Mutating an antibody Fv against a phage protein

The target was a phage protein with this sequence: MSKAKKLSYDDIISGAKLGVDSIGQDVKHGDTVMYCDDRRGRSAILFGRIVCKMRGNYVVADMDVNVTQKLETLMDDNTSSWFSLNCMHTSSVTKVSDKFYDMWQNEQIFKI

The starting heavy chain (HC) and light chain (LC), each numbered sequentially, were: VH: EVTLKESGPALVKPTQTLTLTCTFSGFSLSTPVTGIGWIRQPPGKALEWLANINHRDNKYYNPSLKNRLTISKDTSKNQVVLTMTNMDPVDTATYYCARRRDSRLAVWGQGTMVTVSS VL: DIQMTQSPSSLSASVGDRVTITCLASEDLDVEVAWYQQKPGKAPKLLIYADDELESGVPSRFSGSGSGTDYTLTISSLQPEDFATYYCQQHYDGLFTFGGGTKVEIK

Predicted structure:
């Protein structure tokens, strides 16, 4: 009764809510997020796009990945999230605008 | 309405190659996250998955049978073809095709009985 | 490759009984499980997908649950039309595997 409905490919592609981010914002397929990636042996602020939610975590793709094609592959294979995917806990990502990402990349936010 | 129908020989001799065709209607294999699966069931026994093919032409085979199986599709004809080489009497079974959606086999054909004997 | 061990292989029950069928996955790899009903001489029919989602047109007395390695199909109040063989099916890494089946018979 209290279990969340598992979303179909069509639901996800059409913009169904996947969950919330670290500050309570609604998260959808294709949203840009920022996060800290400690798994690569460095602390850095990174950006990616939300593909889907698997086992309570967001699957995050690099900014240049076709997230629709990635979603199709993941749903076709039903692959484990731990070693082949960049999975982030919902509290570890913060949704941002594409403009914020562009400003970060161009250092417009951090100019002195 | 989604329908599927299996066609092929009812009788195959040992060592021959079985060719089965699944003809379907009511959906297209060009639709994302859609596919066709093949499943068999020997008389009185459990279901055994054989192979899947999806809209991107990715193919998946039961590992115990993968050296004997080939799956292909013709999207323009709404057909999927399964071949199975080196047939043996233990391969006697009803063969089903089914529409795959995500991780489920949502709609099944009626099945076709294939007997392998001399 | 993940195996599904289904139990019991058969059971006898009366109309109105609660029936529970179990499938155990050989590994805890977050598989997705579906459940099928098959009557003699007929193709299987999908009942439950994605562990616990009810297929359209399936009566609400059917429910699925489970996670990790343990998955169950429950029929809350068995009806005459529910006497059939039931199969679980998992999907992981592109591969499908069925359980061995459970035959539900009239007591």
């Amino acid at each position: 009764m209290s279990k969340a409905k598992k979303l179909s490919y069509d639901d996800i592609i059409s913009g169904a809510k996947l969950g919330v981010d670290s500050i309570g914002q609604d998260v959808k397929h294709g949203d840009t997020v920022m996060y800290c990636d400690d798994r690569r042996g460095r602390s850095a602020i990174l950006f990616g796009r939300i593909v889907c939610k698997m086992r309570g975590n967001y699957v995050v793709a690099d900014m240049d990945v076709n997230v629709t094609q990635k979603l199709e592959t993941l749903m076709d294979d039903n692959t484990s999230s731990w070693f082949s995917l960049n999975c982030m806990h919902t509290s570890s990502v913060t949704k941002v605008s594409d403009k914020f990402y562009d400003m970060w990349q161009n250092e417009q936010i951090f100019k002195i | 309405e989604v329908t599927l129908k299996e066609s092929g020989p009812a009788l195959v001799k040992p060592t021959q190659t079985l060719t089965l065709t699944c003809t379907f209607s009511g959906f297209s294999l060009s639709t994302p996250v859609t596919g066709i699966g093949w499943i068999r069931q020997p008389p009185g026994k459990a279901l055994e998955w054989l192979a899947n093919i999806n809209h991107r032409d990715n193919k998946y085979y039961n590992p115990s049978l993968k050296n004997r199986l080939t799956i292909s599709k013709d999207t323009s004809k709404n057909q999927v073809v399964l071949t199975m080489t080196n047939m043996d009497p233990v391969d006697t079974a009803t063969y089903y095709c089914a529409r795959r959606r995500d991780s489920r086999l949502a709609v099944w054909g009626q099945g076709t009985m294939v007997t392998v004997s001399s | 490759d993940i195996q599904m061990t289904q139990s019991p292989s058969s059971l006898s029950a009366s109309v109105g009984d609660r029936v529970t069928i179990t499938c155990l996955a050989s590994e805890d790899l977050d598989v997705e499980v579906a459940w099928y009903q098959q009557k003699p001489g007929k193709a299987p029919k999908l009942l439950i997908y994605a562990d616990d989602e009810l297929e359209s047109g399936v009566p609400s007395r059917f429910s699925g649950s489970g996670s990790g390695t343990d998955y169950t199909l429950t029929i809350s109040s068995l009806q005459p039309e529910d006497f059939a063989t039931y199969y679980c099916q998992q999907h992981y890494d592109g591969l499908f595997t069925f359980g061995g089946g459970t035959k539900v018979e009239i007591k």

All structures and outcomes here came from computed predictions of the interface, and no affinity was measured.

In round 1, LC G94->P was predicted to be damaging. The glycine backbone had hydrogen-bonded to that of target D77, and the variant could not be placed reliably. Proline lacks an amide hydrogen and restricts the backbone, either of which may have upset this pairing.

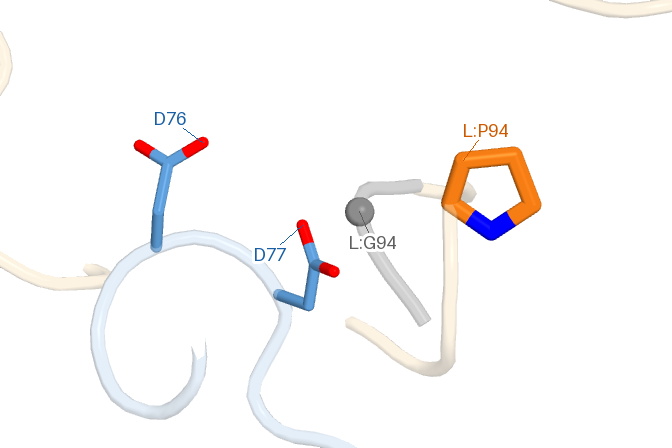
LC G94->P overlaid on the earlier pose near target D76 and D77, with the old residue gray, the new one orange and the target blue. The close-ups each come from a single predicted structure, whose polar contacts are dashed; some don't hold up in repeat predictions, and the text doesn't count them.

Round 2 made LC E53->K, which was predicted to be tolerated, with no real gain. The glutamate had only grazed target K5 and K6, whereas lysine lay against K6 and hydrogen-bonded to its backbone. LC D51 also gained a salt bridge to target K6. Placing positive charge beside lysines may have offset these contacts, and the starting sequence remained the working design.

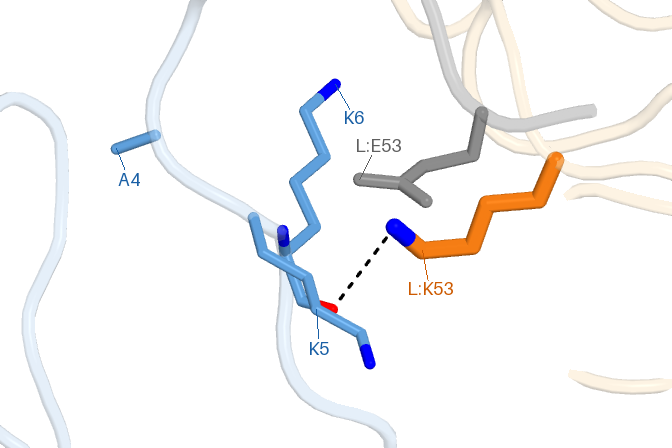
LC E53->K beside target A4, K5 and K6.

Round 3 combined HC Y60->L with HC D102->S and was computed to be unfavorable. No dependable pose emerged. Leucine could not supply the tyrosine's hydrogen bonds to target D76 and D77, while the aspartate had merely brushed target M75. That suggested the tyrosine was the greater loss, although neither mutation was tested alone.

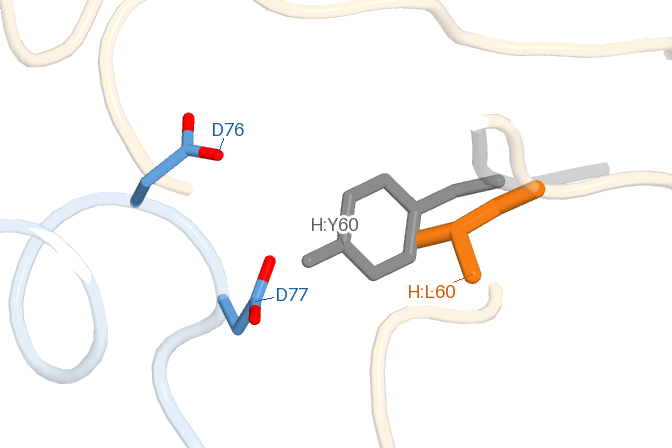
HC Y60->L near target D76 and D77.

In round 4, LC H91->L was predicted to be advantageous and entered the working design. Leucine gave up the histidine's hydrogen bonds to the backbone of target D76 and D77 but kept the packing and backbone bond with N78. Elsewhere, hydrogen bonds formed to target M75, S80 and K6, while LC E32 lost its salt bridge to K6. A nonpolar side chain may have let this target loop settle better.

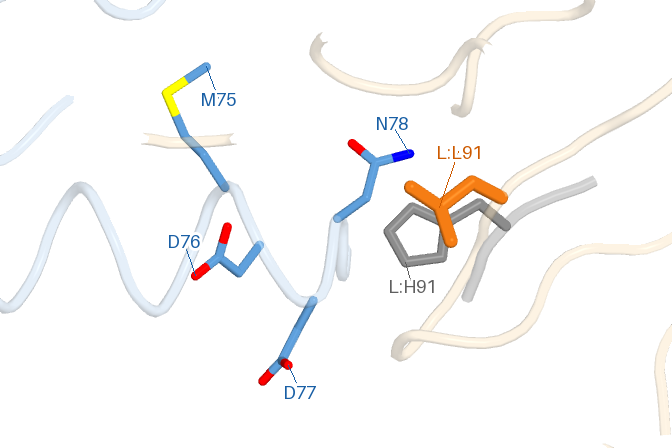
LC H91->L alongside target M75 through N78.

HC V33->F, in round 5, was predicted to be harmless but no improvement, and was not kept. Valine had touched target Y9 and M75, and the ring also reached E72 and D76. However, HC P32 lost contact with target Y9, so the added bulk seemed to trade some contacts for others.

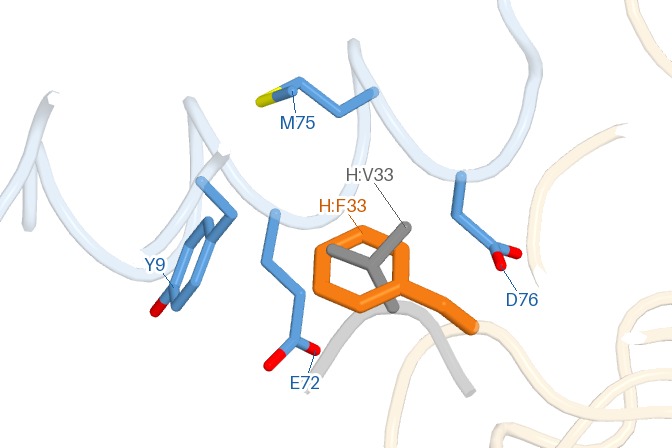
HC V33->F among target Y9, E72, M75 and D76.

Round 6 introduced HC D102->E, which was predicted to be helpful and was carried forward. Aspartate had scarcely reached target Y9 and M75. Glutamate rested against target S8 and hydrogen-bonded to the backbone of Y9. The extra methylene probably brought the carboxylate within reach of an amide at the start of a helix, where negative charge is often welcome.

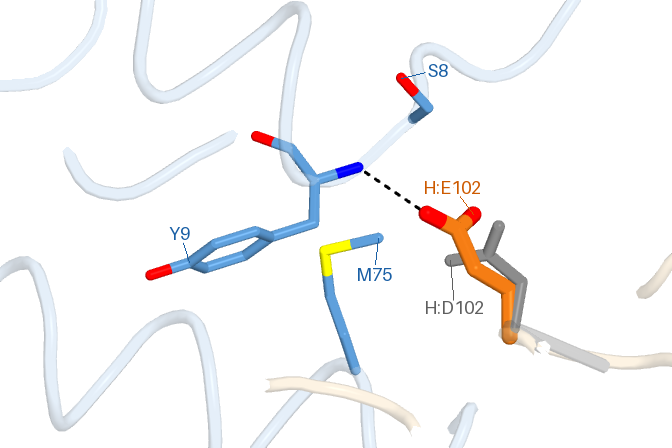
HC D102->E near target S8, Y9 and M75.

Together, HC R56->T and LC L91->S were computed to be strongly unfavorable in round 7. Arginine had lain against target Q69 and formed a salt bridge with E72, while the short, neutral threonine hydrogen-bonded to D76 instead. Serine made no lasting contact where leucine had held target N78. Either loss could have contributed.

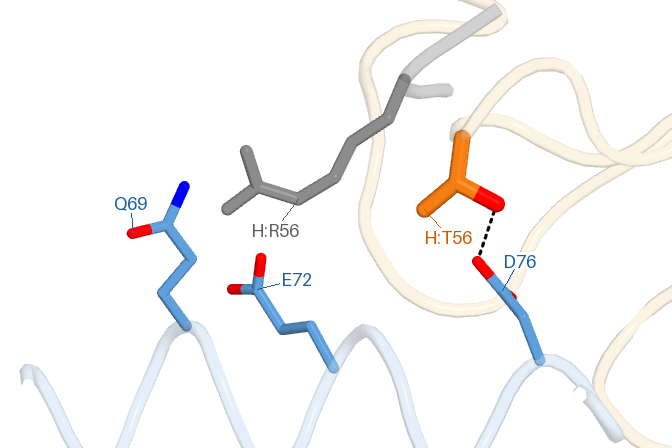
HC R56->T with target Q69, E72 and D76.

In round 8, HC E102->F was predicted to be severely damaging. The ring packed against target Y9 and M75, but the glutamate's contact with S8 and bond to the Y9 backbone were gone. Hydrophobic contact was apparently a poor substitute for that polar interaction.

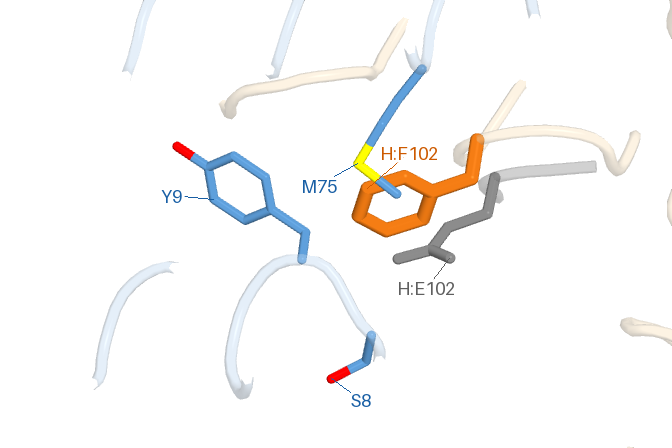
HC E102->F beside target S8, Y9 and M75.

Round 9 tested LC D93->H, which was predicted to be harmful. The backbone bond to target D77 survived, but histidine only leaned on T79 where aspartate had hydrogen-bonded to it. LC L29 and LC Y92 also lost contact with target S80. A small hydrogen-bond acceptor seemed better suited to this hydroxyl-rich loop.

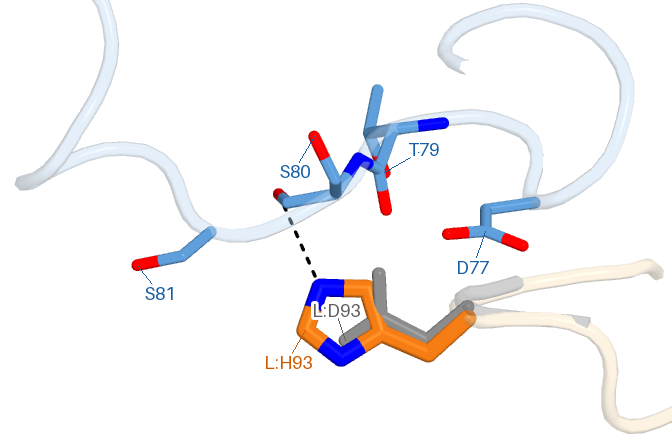
LC D93->H near target D77, T79, S80 and S81.

Round 10 paired HC N58->K with LC V31->K, and the result was computed to be favorable. Where asparagine had made no persistent contact, HC K58 formed a salt bridge with target D77. LC K31 packed against target K6, replacing the valine's backbone bond to K3. HC V33 and HC Y60 also gained packing against target D76 and D77, respectively. The new charge pair was a plausible cause, but the effects were not separated. Both mutations joined the working design.

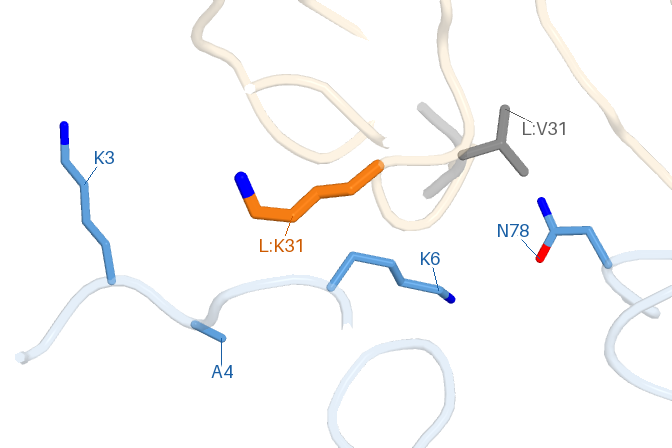
LC V31->K with target K3, A4, K6 and N78.

In round 11, HC V33->I with LC L91->G was predicted to be very harmful. The valine had nestled among target Y9, E72, M75 and D76, and the leucine against D77 and N78. The variant's placement was too uncertain to interpret, though glycine would remove packing and isoleucine might add crowding.

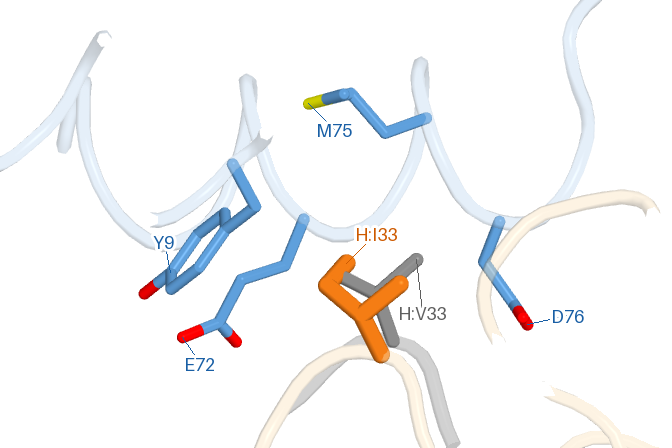
HC V33->I near target Y9, E72, M75 and D76.

LC D28->Q, the mutation of round 12, was computed to be highly unfavorable. Aspartate had packed against target R55 and bonded to it through the binder backbone, while glutamine offered only a side-chain hydrogen bond. Farther away, HC V33 lost touch with target E72 and D76. Removing negative charge near the arginine may have shifted the fit.

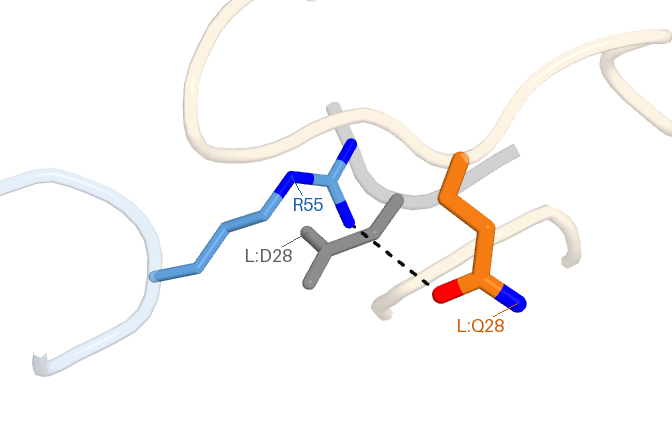
LC D28->Q beside target R55.

Round 13 made LC Y92->R, which was predicted to be strongly damaging. Arginine still touched target S80 but lacked the tyrosine's hydrogen bond to it. It also brought positive charge close to target R55, making repulsion a likely contributor.

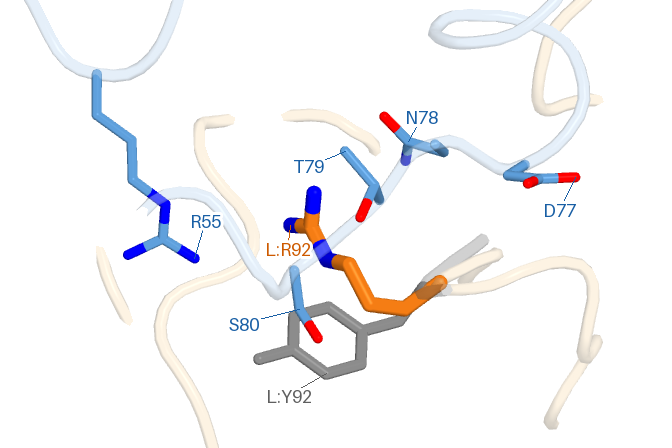
LC Y92->R with target R55 and D77 through S80.

In round 14, LC L91->Q was predicted to be very harmful. Glutamine hydrogen-bonded to target N78 and, like the original histidine, to the backbone of D76 and D77. Yet the leucine's packing against D77 disappeared, as did that of HC V33 against target E72 and D76. Nonpolar fit appeared to matter more here than added hydrogen bonds.

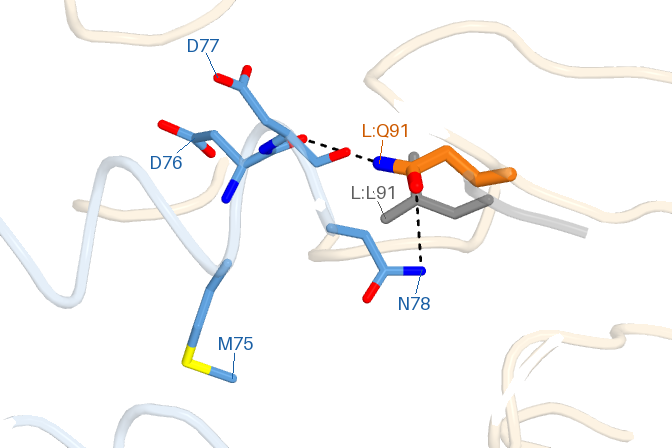
LC L91->Q alongside target M75 through N78.

For round 15, HC E102->Q was computed to be strongly unfavorable. Although similar in length to glutamate, glutamine only skimmed target S8, Y9 and M75 and lost the bond to the Y9 backbone. Taken with the aspartate and phenylalanine variants, this suggested that the position needed both reach and negative charge.

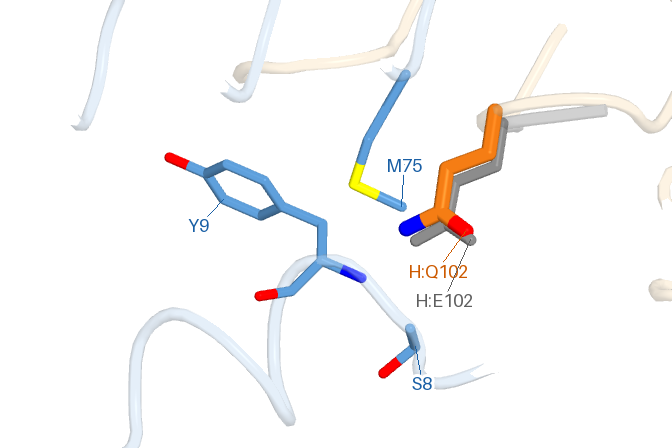
HC E102->Q near target S8, Y9 and M75.

Round 16 combined HC P32->V with LC L91->Q, a pair predicted to be severely damaging. Valine preserved the proline's contacts with target Y9 and E72. Glutamine again bonded to the backbone of target D76, this time giving up the leucine's packing against N78. Since glutamine alone had fared very poorly, the effect of valine could not be judged.

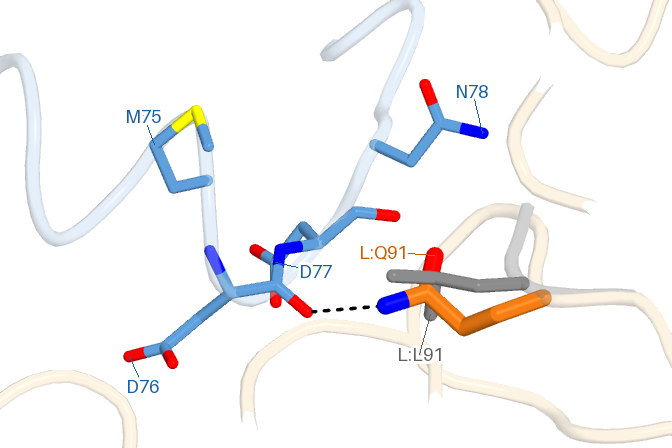
LC L91->Q in the paired variant, near target M75 through N78.

In round 17, LC Y92->W with LC D93->I was predicted to be harmful. Tryptophan spread across target R55, N78, T79 and S80 but lacked the tyrosine's hydrogen bond to S80. Isoleucine kept the backbone bond to target D77 while losing the aspartate's bonds to N78 and S80. Broader packing apparently did not repay the polar losses.

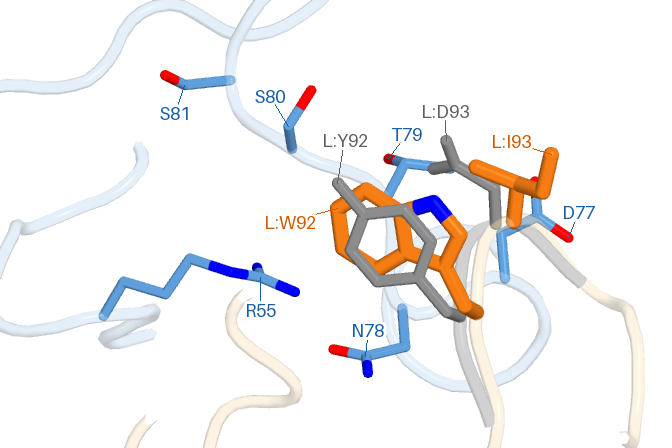
LC Y92->W and LC D93->I with target R55 and D77 through S81.

The best design overall carried LC H91->L, HC D102->E, HC N58->K and LC V31->K. It was computed to be far more favorable than the start, with a confidently modelled interface.

Its sequences were: VH: EVTLKESGPALVKPTQTLTLTCTFSGFSLSTPVTGIGWIRQPPGKALEWLANINHRDKKYYNPSLKNRLTISKDTSKNQVVLTMTNMDPVDTATYYCARRRESRLAVWGQGTMVTVSS VL: DIQMTQSPSSLSASVGDRVTITCLASEDLDKEVAWYQQKPGKAPKLLIYADDELESGVPSRFSGSGSGTDYTLTISSLQPEDFATYYCQQLYDGLFTFGGGTKVEIK

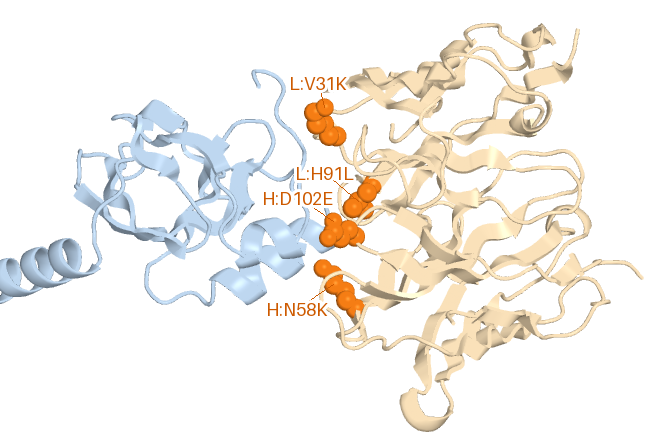
The final complex, with the target pale blue, the binder pale orange and the side chains that differ from the start as orange spheres.

The predictions favored a binder that matched the target's charges region by region. On the acidic side, HC R56 and HC K58 paired with target E72 and D77, supported by hydrogen bonds from HC N54, HC Y60 and HC R100 to target D76 or D77. On the basic side, acidic LC D28, D30, E32 and E53 faced target R55, K6 and K5. Compact, nonpolar HC P32 and V33 covered target Y9 and E72, and HC position 102 did best with glutamate reaching the Y9 backbone.

Along target D77 through S80, the predictions favored leucine at LC 91, hydrogen-bonding tyrosine and aspartate at LC 92 and 93, and glycine at LC 94. They argued against polar replacements at LC 91, proline at LC 94, positive charge near target R55, neutralizing LC D28 or HC E102, and exchanging well-placed hydrogen bonds for hydrophobic bulk.